# A nanobody against a membrane-bound lysozyme inhibitor

An aspartate on a beta strand, just past a short alanine–glycine turn, was the landmark of this site. It belonged to our target, the membrane-bound lysozyme inhibitor of c-type lysozyme from Alphaproteobacteria, and the binder facing it was a nanobody. All the structures here were modeled, and every effect on binding is a prediction that no experiment has checked.

The target sequence: MRKAGILAIFGALMPLSAAGDVASASARAQQRDFDASMVVRCAQNPGETLVPCEASVARVPPTAAVVVRFPSGFARTLTFSAGDFLRGNATMSGVGRDTDWRLEGGTYHVRVDDQRFEIPEALVTGD

The starting nanobody: QVQLQESGGGLVQAGGSLRLSCAASGNIFDIHSMGWYRQAPGKEREFVAAIRRDGKTYYADSVKGRFTISRDNAKNTVYLQMNSLKPEDTAVYYCASGGLRYWGQGTQVTVSS

Computed backbone of the complex, before any changes:
């Protein structure tokens, strides 16, 4: 099944100089071709309490693209490479200009602008 | 000024070995995972190997058992030992930091049969 309009989105999926595994993981995530899903904790807006959010991962080692969907329906893709956080893209909010992360106690604590995420390391690595 | 610098590339016969080195600035090496990617003419840049600060390693399936990545923290250097080289390993090899923010300029590896 293929749509002509979807082909026009190739430009947004083909960053210059991107490694093939990053592009492949992103493409799988865009097509909802996930290896695993689980409930994680996330907060969409500043000051909000962490709540259950749906997370799904597409892995092309060493890259993992984790799509986290807030209860509002908004989604952000958190991309990891070799265990490091790479970026947090979203279709509506852009790429996330201000990010921070740490891995503590088997959990990634990621902030993208004002959004916060707690992602189990095992979801990223597949261990 | 140069943040990642590769060396050790060259021409080698199939079945041979090479060791690549990547010298990194300390502010990159101490914070990030380090890794190697490669790009053959007409192909996408592909992952080869990576090593985390805690020593965990990752390998592409095509190089498992033949390539070994290691780090020397005293020298801020990551190595790629490449054994049993095949013509299919011919590519420009790039050193990269985790998160893929910093890249070296690349070193050519050519494997003749």
């Amino acid at each position: 099944m293929r749509k002509a309009g979807i082909l026009a989105i190739f430009g947004a999926l083909m960053p210059l100089s991107a490694a093939g595994d990053v592009a492949s993981a992103s493409a799988r995530a865009q097509q909802r071709d996930f290896d695993a899903s689980m409930v994680v904790r996330c907060a969409q807006n500043p000051g909000e309490t962490l709540v259950p959010c749906e997370a799904s991962v597409a892995r092309v080692p060493p890259t993992a693209a984790v799509v986290v969907r807030f209860p509002s329906g908004f989604a952000r893709t958190l991309t990891f490479s070799a265990g490091d956080f790479l970026r947090g893209n979203a279709t509506m909010s852009g790429v996330g200009r201000d990010t921070d992360w740490r891995l503590e106690g088997g959990t990634y604590h990621v902030r993208v602008d004002d959004q916060r995420f707690e992602i189990p390391e095992a979801l990223v690595t597949g261990d | 000024q140069v943040q990642l610098q590769e060396s050790g590339g060259g021409l080698v016969q199939a079945g041979g070995s090479l060791r690549l080195s990547c010298a990194a600035s300390g502010n990159i090496f101490d914070i990030h995972s380090m890794g190697w990617y490669r790009q053959a003419p007409g192909k996408e840049r592909e992952f080869v190997a990576a090593i985390r600060r805690d020593g965990k390693t990752y390998y592409a399936d095509s190089v498992k058992g033949r390539f070994t990545i290691s780090r020397d923290n005293a020298k801020n250097t990551v190595y790629l030992q490449m054994n049993s080289l095949k013509p299919e390993d011919t590519a420009v090899y790039y050193c990269a930091s985790g998160g893929l923010r910093y890249w070296g300029q690349g070193t050519q590896v050519t494997v003749s049969s």

Residues are numbered sequentially along each chain, without an antibody numbering scheme.

That aspartate was Asp84. In the starting model, the nanobody's Ser33 hydrogen bonded to it and to the backbone of the target's Ala82. CDR2 lay against the target's Pro62 and Ala82 and formed salt bridges with Glu121 and Asp127, while framework residues reached Ala19, Gly20 and Pro62. A script chose the changes, and each mutant was built on and compared with the best design so far, the incumbent.

## G98Y

We begin in the nanobody's CDR3, where G98Y replaced a glycine that grazed the target's Ser81 and Asp84. The mutant ranked far worse, and no reliable binding pose emerged. Glycine can sit where there is almost no room, so the tyrosine ring may have crowded the target's strands.

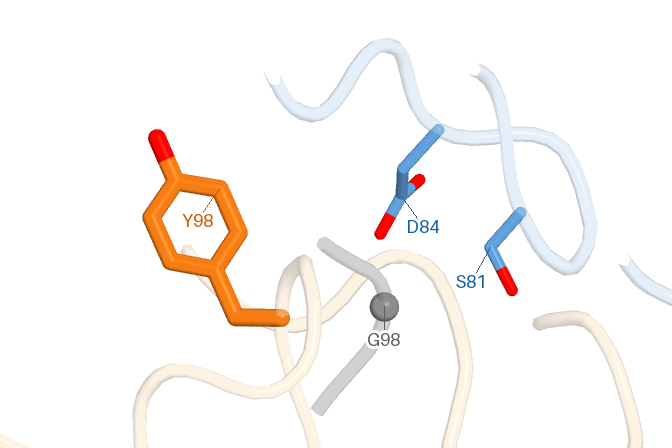
G98Y beside the target's Ser81 and Asp84, with the old side chain gray, the new one orange and target residues blue, as in all the close-ups. The close-ups each come from a single predicted structure, whose polar contacts are dashed; a bond that most other predictions lack is treated as absent in the text.

## G99P

Next door, G99P altered a glycine in light contact with the target's Ser81, Asp84, Phe85 and Leu86. This ranked far worse than the incumbent, and the nanobody could not be placed with confidence. Proline restricts the backbone and removes its amide hydrogen, either of which might have disturbed the loop.

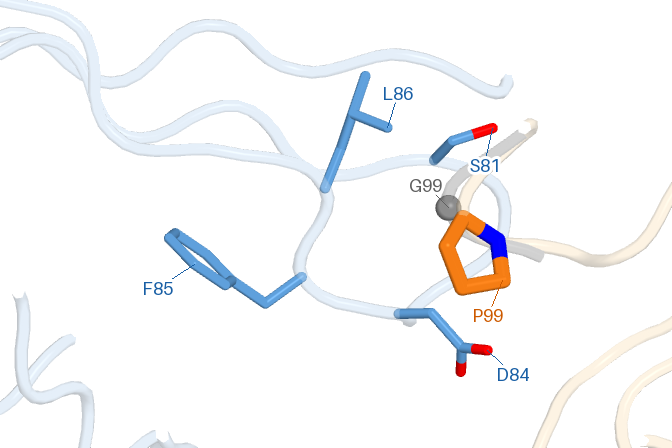
G99P, laid onto the earlier design's pose, near the target's Ser81, Asp84, Phe85 and Leu86.

## R52W and Y58F

R52W and Y58F came together in CDR2. Arg52 had rested on the target's Ala82 and formed a salt bridge with Glu121, while Tyr58 lay against Pro62 and Ala82. The pair ranked far worse, with no dependable pose. Losing the charge pair was a plausible cause, but the added bulk or the missing tyrosine hydroxyl could also have mattered.

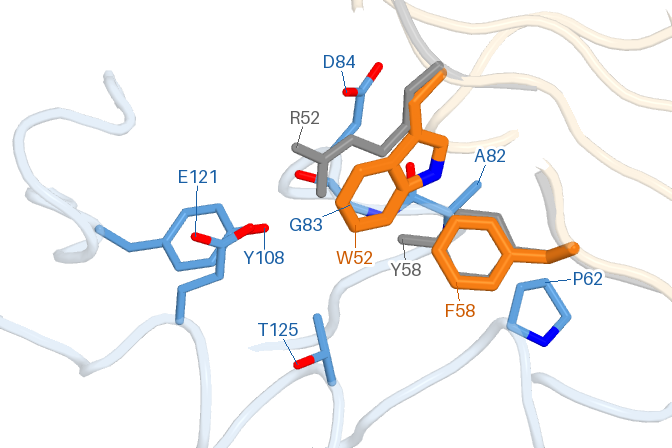
R52W and Y58F, laid onto the earlier design's pose, with target residues including Pro62, Ala82 and Glu121.

## H32N

In CDR1, H32N replaced a histidine that only brushed the target's Asp84. The mutant ranked better and became the incumbent. Asn32 both hydrogen bonded to Asp84 and packed against it, although the nanobody's Ser33 lost its bond to the Ala82 backbone. A compact amide that donates hydrogen bonds probably suited the carboxylate better than the ring had.

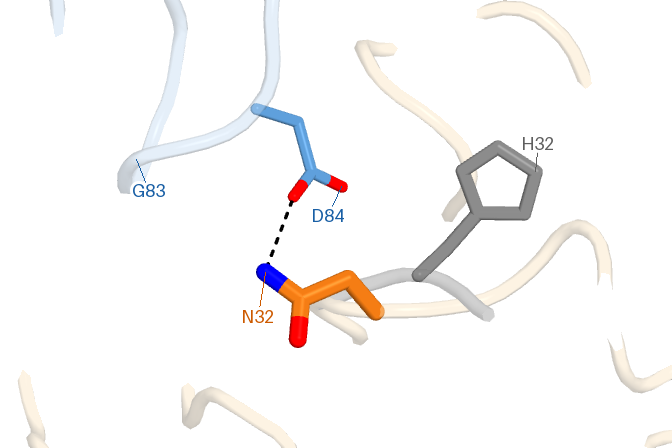
H32N by the target's Gly83 and Asp84, with the old binder laid onto the new pose.

## Y58W and R101K

Y58W enlarged the CDR2 ring lying on the target's Pro62 and Ala82, and R101K changed a CDR3 residue with no lasting target contact. Together they ranked better, and both were carried forward.

Trp58 kept the tyrosine's contacts and extended to Gly83, while Ser33 regained its bond to Ala82. Lys101 made no lasting contact either. Proline, alanine and glycine offer a shallow surface that a broad ring can cover, which made tryptophan the likelier contributor, though this mutant could not separate the changes.

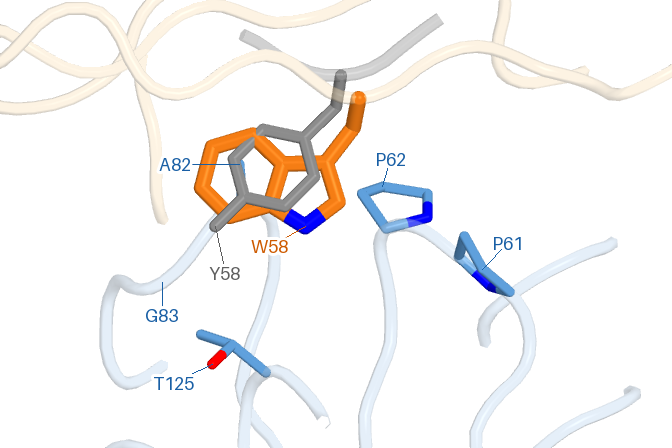
Y58W with the target's Pro61, Pro62, Ala82, Gly83 and Thr125.

## N32H

N32H put histidine back in place of the asparagine that bonded to and packed against the target's Asp84. It ranked worse, so asparagine stayed. His32 did form a hydrogen bond this time, but lacked the packing, suggesting that close fit counted as well. Elsewhere, the nanobody's Trp103 gained contact with the target's Met14, and its Tyr37 left Ala19.

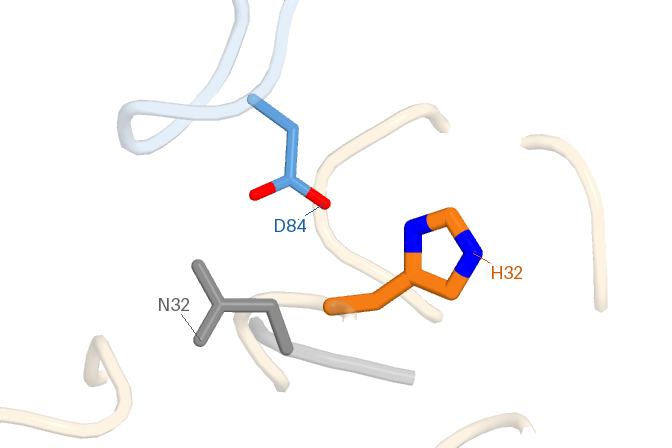
N32H next to the target's Asp84.

## K56R

K56R exchanged one positive residue for another in CDR2, where Lys56 lay against the target's Thr125 and paired with Asp127. The ranking was essentially unchanged, and the incumbent kept its lysine.

Arg56 preserved both interactions and added a hydrogen bond to the Thr125 backbone. The nanobody's Gly99 gained a backbone bond to Asp84, but Asn32 no longer packed on Asp84, nor Trp58 on Gly83. Those gains and losses may have canceled, with either side chain supplying the charge.

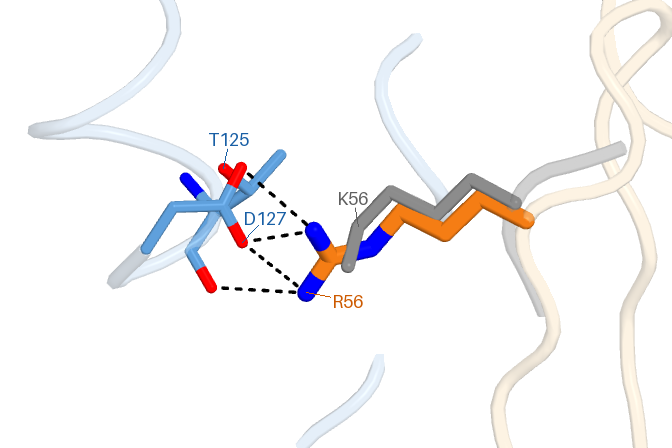
K56R with the target's Thr125 and Asp127.

## S33G

S33G removed a CDR1 side chain. Ser33 had packed on the target's Ala82 and bonded to that residue's backbone, while its own backbone bonded to Asp84. This mutant ranked about level with the incumbent and was not adopted.

Gly33 kept just the backbone bond to Asp84. Meanwhile, the nanobody's Gly99 formed a backbone bond with Ser81, and its Arg45 and Trp103 met the target's Met14. The serine side chain seemed dispensable, perhaps because those contacts compensated.

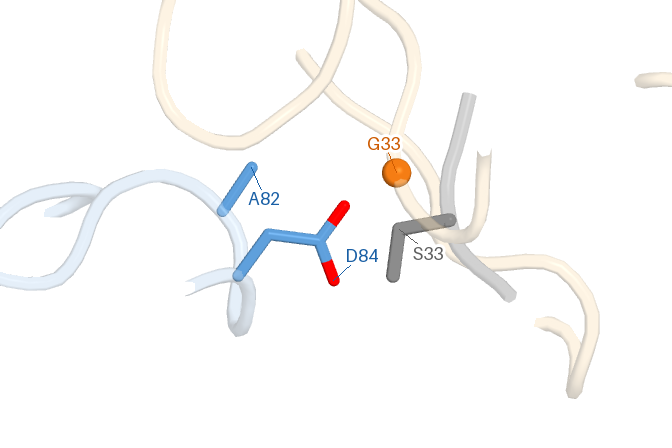
S33G alongside the target's Ala82 and Asp84.

## G99V

G99V gave a small branched side chain to the CDR3 glycine that skimmed the target's Ser81 and the stretch from Asp84 to Leu86. It ranked better and took over as the incumbent. Val99 packed against Asp84 and Leu86. Valine probably filled spare room beside the leucine with nonpolar surface while keeping, unlike proline, an ordinary backbone.

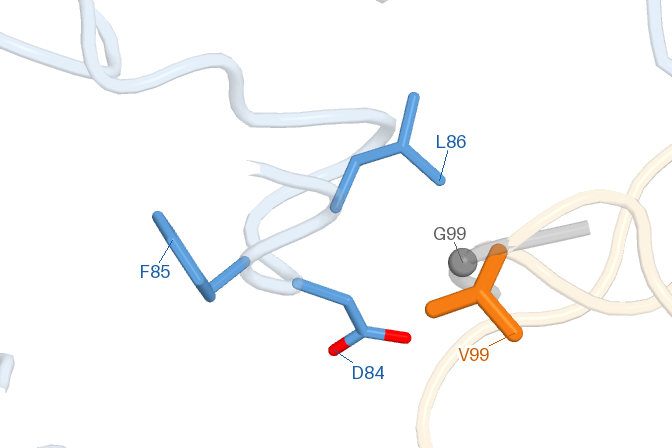
G99V near the target's Asp84, Phe85 and Leu86.

## N32H and W58Y

N32H and W58Y restored two starting residues at once. Asn32 had been bonded to and nestled against the target's Asp84, and Trp58 had covered Pro62, Ala82 and Gly83. The result ranked far worse, without a credible pose. Histidine had already been unfavorable alone, and the smaller ring at 58 may have added to the cost, but their shares could not be told apart here.

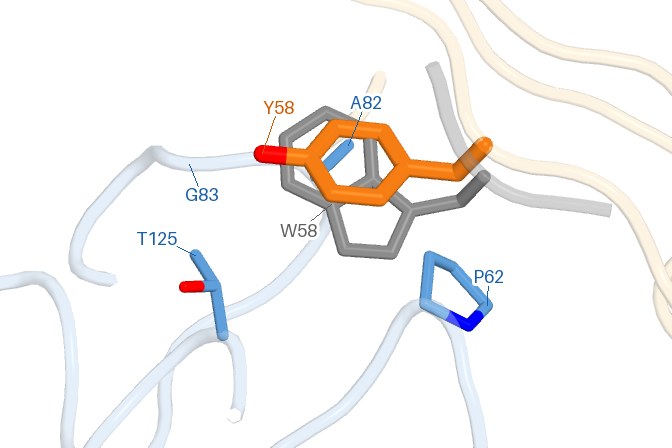
The W58Y change with the target's Pro62, Ala82, Gly83 and Thr125.

## W58R

W58R put arginine in place of the tryptophan spread over the target's Pro62, Ala82 and Gly83. The mutant ranked far worse, and its position on the target became uncertain. Although acidic target residues lay nearby, the patch itself was largely nonpolar, and a flexible, charged chain was probably a poor substitute for a rigid ring.

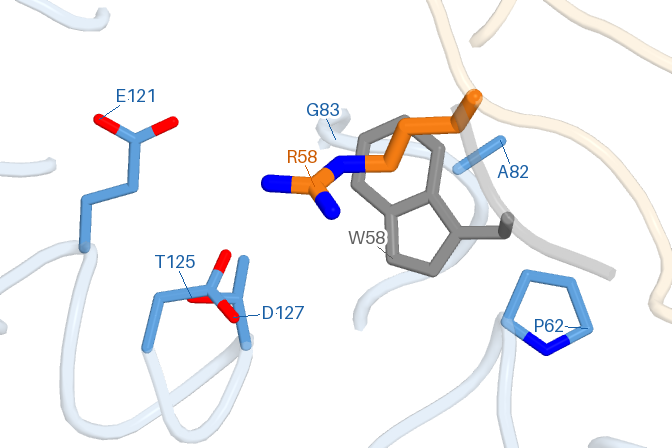
W58R with target residues including Pro62, Ala82, Gly83, Glu121 and Asp127.

## S33H

S33H introduced a ring where the nanobody's serine sat against the target's Ala82, hydrogen bonding to it and to Asp84. This ranked far worse, and no convincing complex was modeled. Since glycine had been tolerated, the trouble was more likely histidine's bulk than the loss of the hydroxyl.

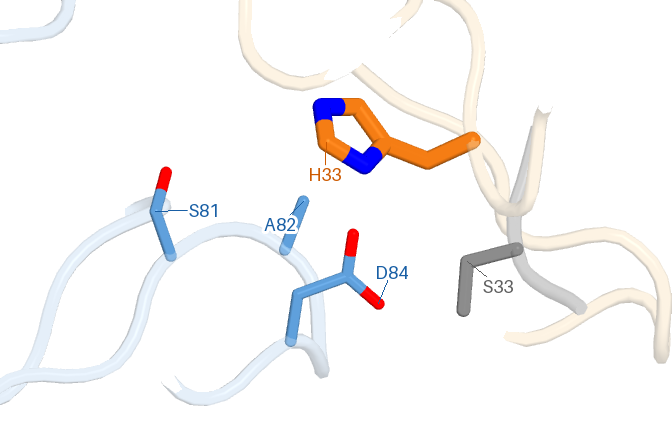
S33H with the target's Ser81, Ala82 and Asp84.

## L100T

Back in CDR3, L100T shortened a leucine that made only glancing contact with the target's Leu16 and Ser81. It ranked worse than the incumbent.

Thr100 found no steady partner, and the pose moved. The nanobody's Ser33 stopped packing on Ala82, and its Gly98 lost a backbone bond to Ser81. Leucine's faint contacts hardly explained this; it may have helped hold the loop in position.

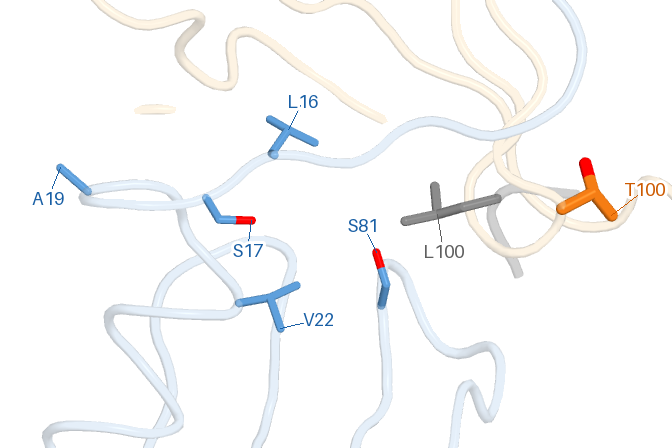
L100T with the target's Leu16, Ser17, Ala19, Val22 and Ser81.

## S33D and R52W

S33D and R52W spanned CDR1 and CDR2. Ser33 had engaged the target's Ala82 and Asp84, while Arg52 by then hydrogen bonded to Tyr108 as well as pairing with Glu121. The double mutant ranked far worse, leaving no trustworthy pose. Aspartate would have brought negative charge beside Asp84, and tryptophan would have removed a salt bridge. Either could have been responsible.

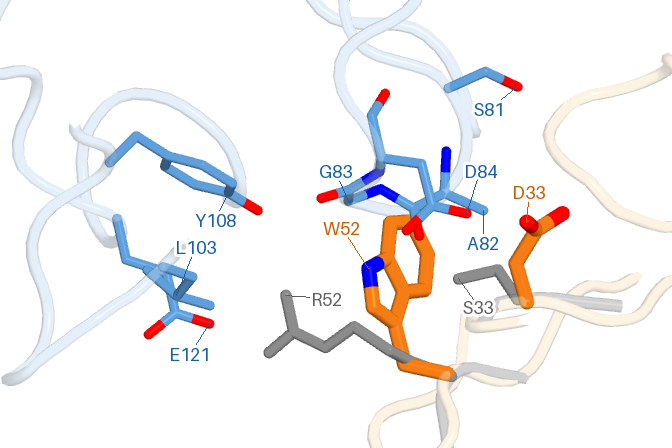
S33D and R52W, laid onto the earlier design's pose, with target residues including Ala82, Asp84, Tyr108 and Glu121.

## S33R

S33R offered a positive charge in place of the serine bonded to the target's Ala82 and Asp84. It ranked far worse, and the binding mode was left unresolved. Opposite charges usually attract, but a salt bridge needs room to form. With serine and glycine accommodated and histidine and arginine disfavored, size looked like the main constraint.

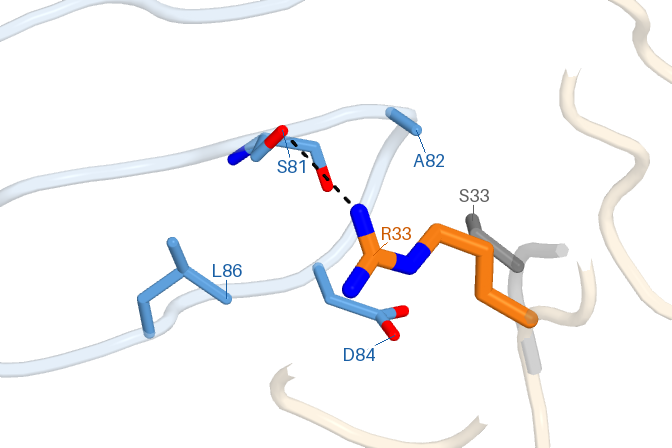
S33R with the target's Ser81, Ala82, Asp84 and Leu86.

## V99Y

V99Y enlarged the CDR3 valine that packed against the target's Asp84 and Leu86. The incumbent held, as this mutant ranked worse.

Tyr99 still reached Leu86 but no longer packed on Asp84, and the nanobody shifted. The backbone bonds from its Ser33 to Asp84 and from its Gly98 to Ser81 were lost. The ring apparently exceeded the space that valine filled, displacing the neighboring loops.

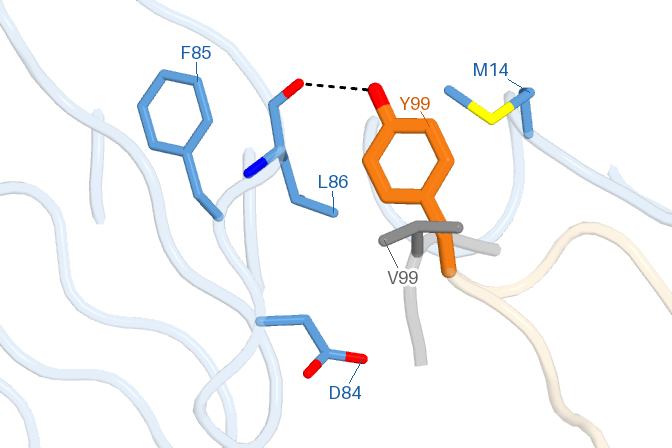
V99Y with the target's Met14, Asp84, Phe85 and Leu86.

## W58Y

W58Y, now on its own, reduced the ring covering the target's Pro62, Ala82 and Gly83. It ranked far worse, with no well-supported pose.

This isolated tryptophan's contribution and suggested that its wider coverage mattered. Tyrosine had been workable in the starting design, however, so the size of the drop may have depended on the other changes since made. Losing contact with Gly83 would scarcely explain it alone.

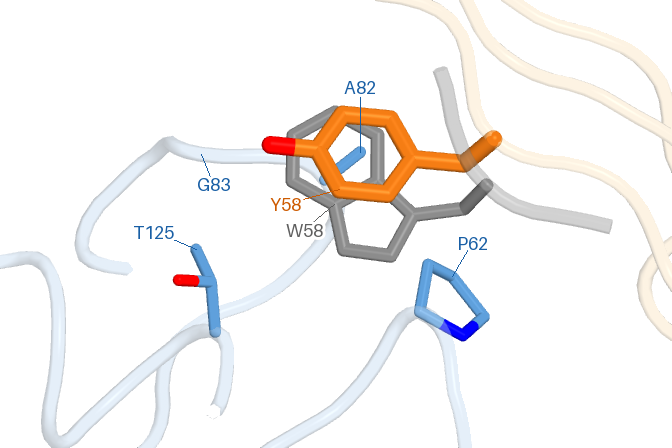
W58Y with the target's Pro62, Ala82, Gly83 and Thr125.

## The resulting design

The best design overall was the one reached with G99V, carrying H32N, Y58W, G99V and R101K. It ranked far better than the start, with a confidently predicted interface.

Its sequence: QVQLQESGGGLVQAGGSLRLSCAASGNIFDINSMGWYRQAPGKEREFVAAIRRDGKTWYADSVKGRFTISRDNAKNTVYLQMNSLKPEDTAVYYCASGVLKYWGQGTQVTVSS

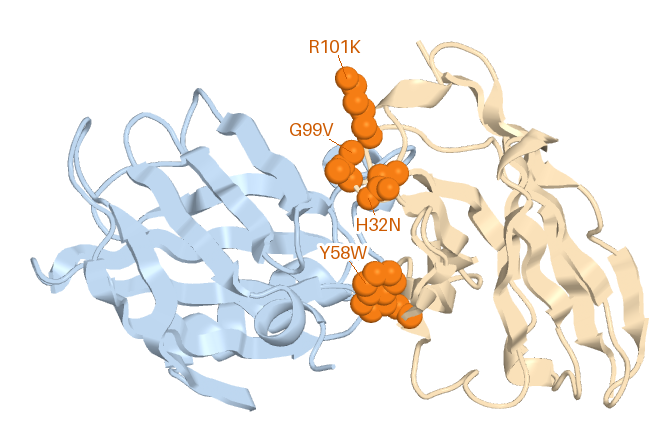
The final complex, with the target pale blue, the binder pale orange and the side chains that differ from the start shown as orange spheres.

## What this target wants from a binder

The predictions favored a close fit around the target's Asp84. That meant a compact hydrogen bond donor, asparagine, at nanobody position 32, and serine or glycine at 33, whose backbone bonded to the aspartate. In CDR3 they favored glycine at 98, with its backbone bonded to Ser81, a modest nonpolar valine at 99 against Asp84 and Leu86, and leucine over threonine at 100.

Over the target's Pro62, Ala82 and Gly83, the models preferred the broad ring of tryptophan at 58. Positive side chains met the acidic residues nearby: lysine or arginine at 56 for Asp127, and Arg52 for Glu121, although Arg52 was never changed alone. The nanobody's Asp54 remained near the like-charged Glu121, an untested possible liability. Framework contacts, from Phe47 to the target's Pro61 and Pro62 and from Trp103 to Leu16, were also untested, and Lys101 showed no benefit of its own.

The predictions argued against bulk at 33 or 98, proline or tyrosine at 99, histidine at 32, and a smaller ring or an arginine at 58. Added size was favored where there seemed to be surface to cover or room to fill, while beside Asp84 the side chains did best when compact.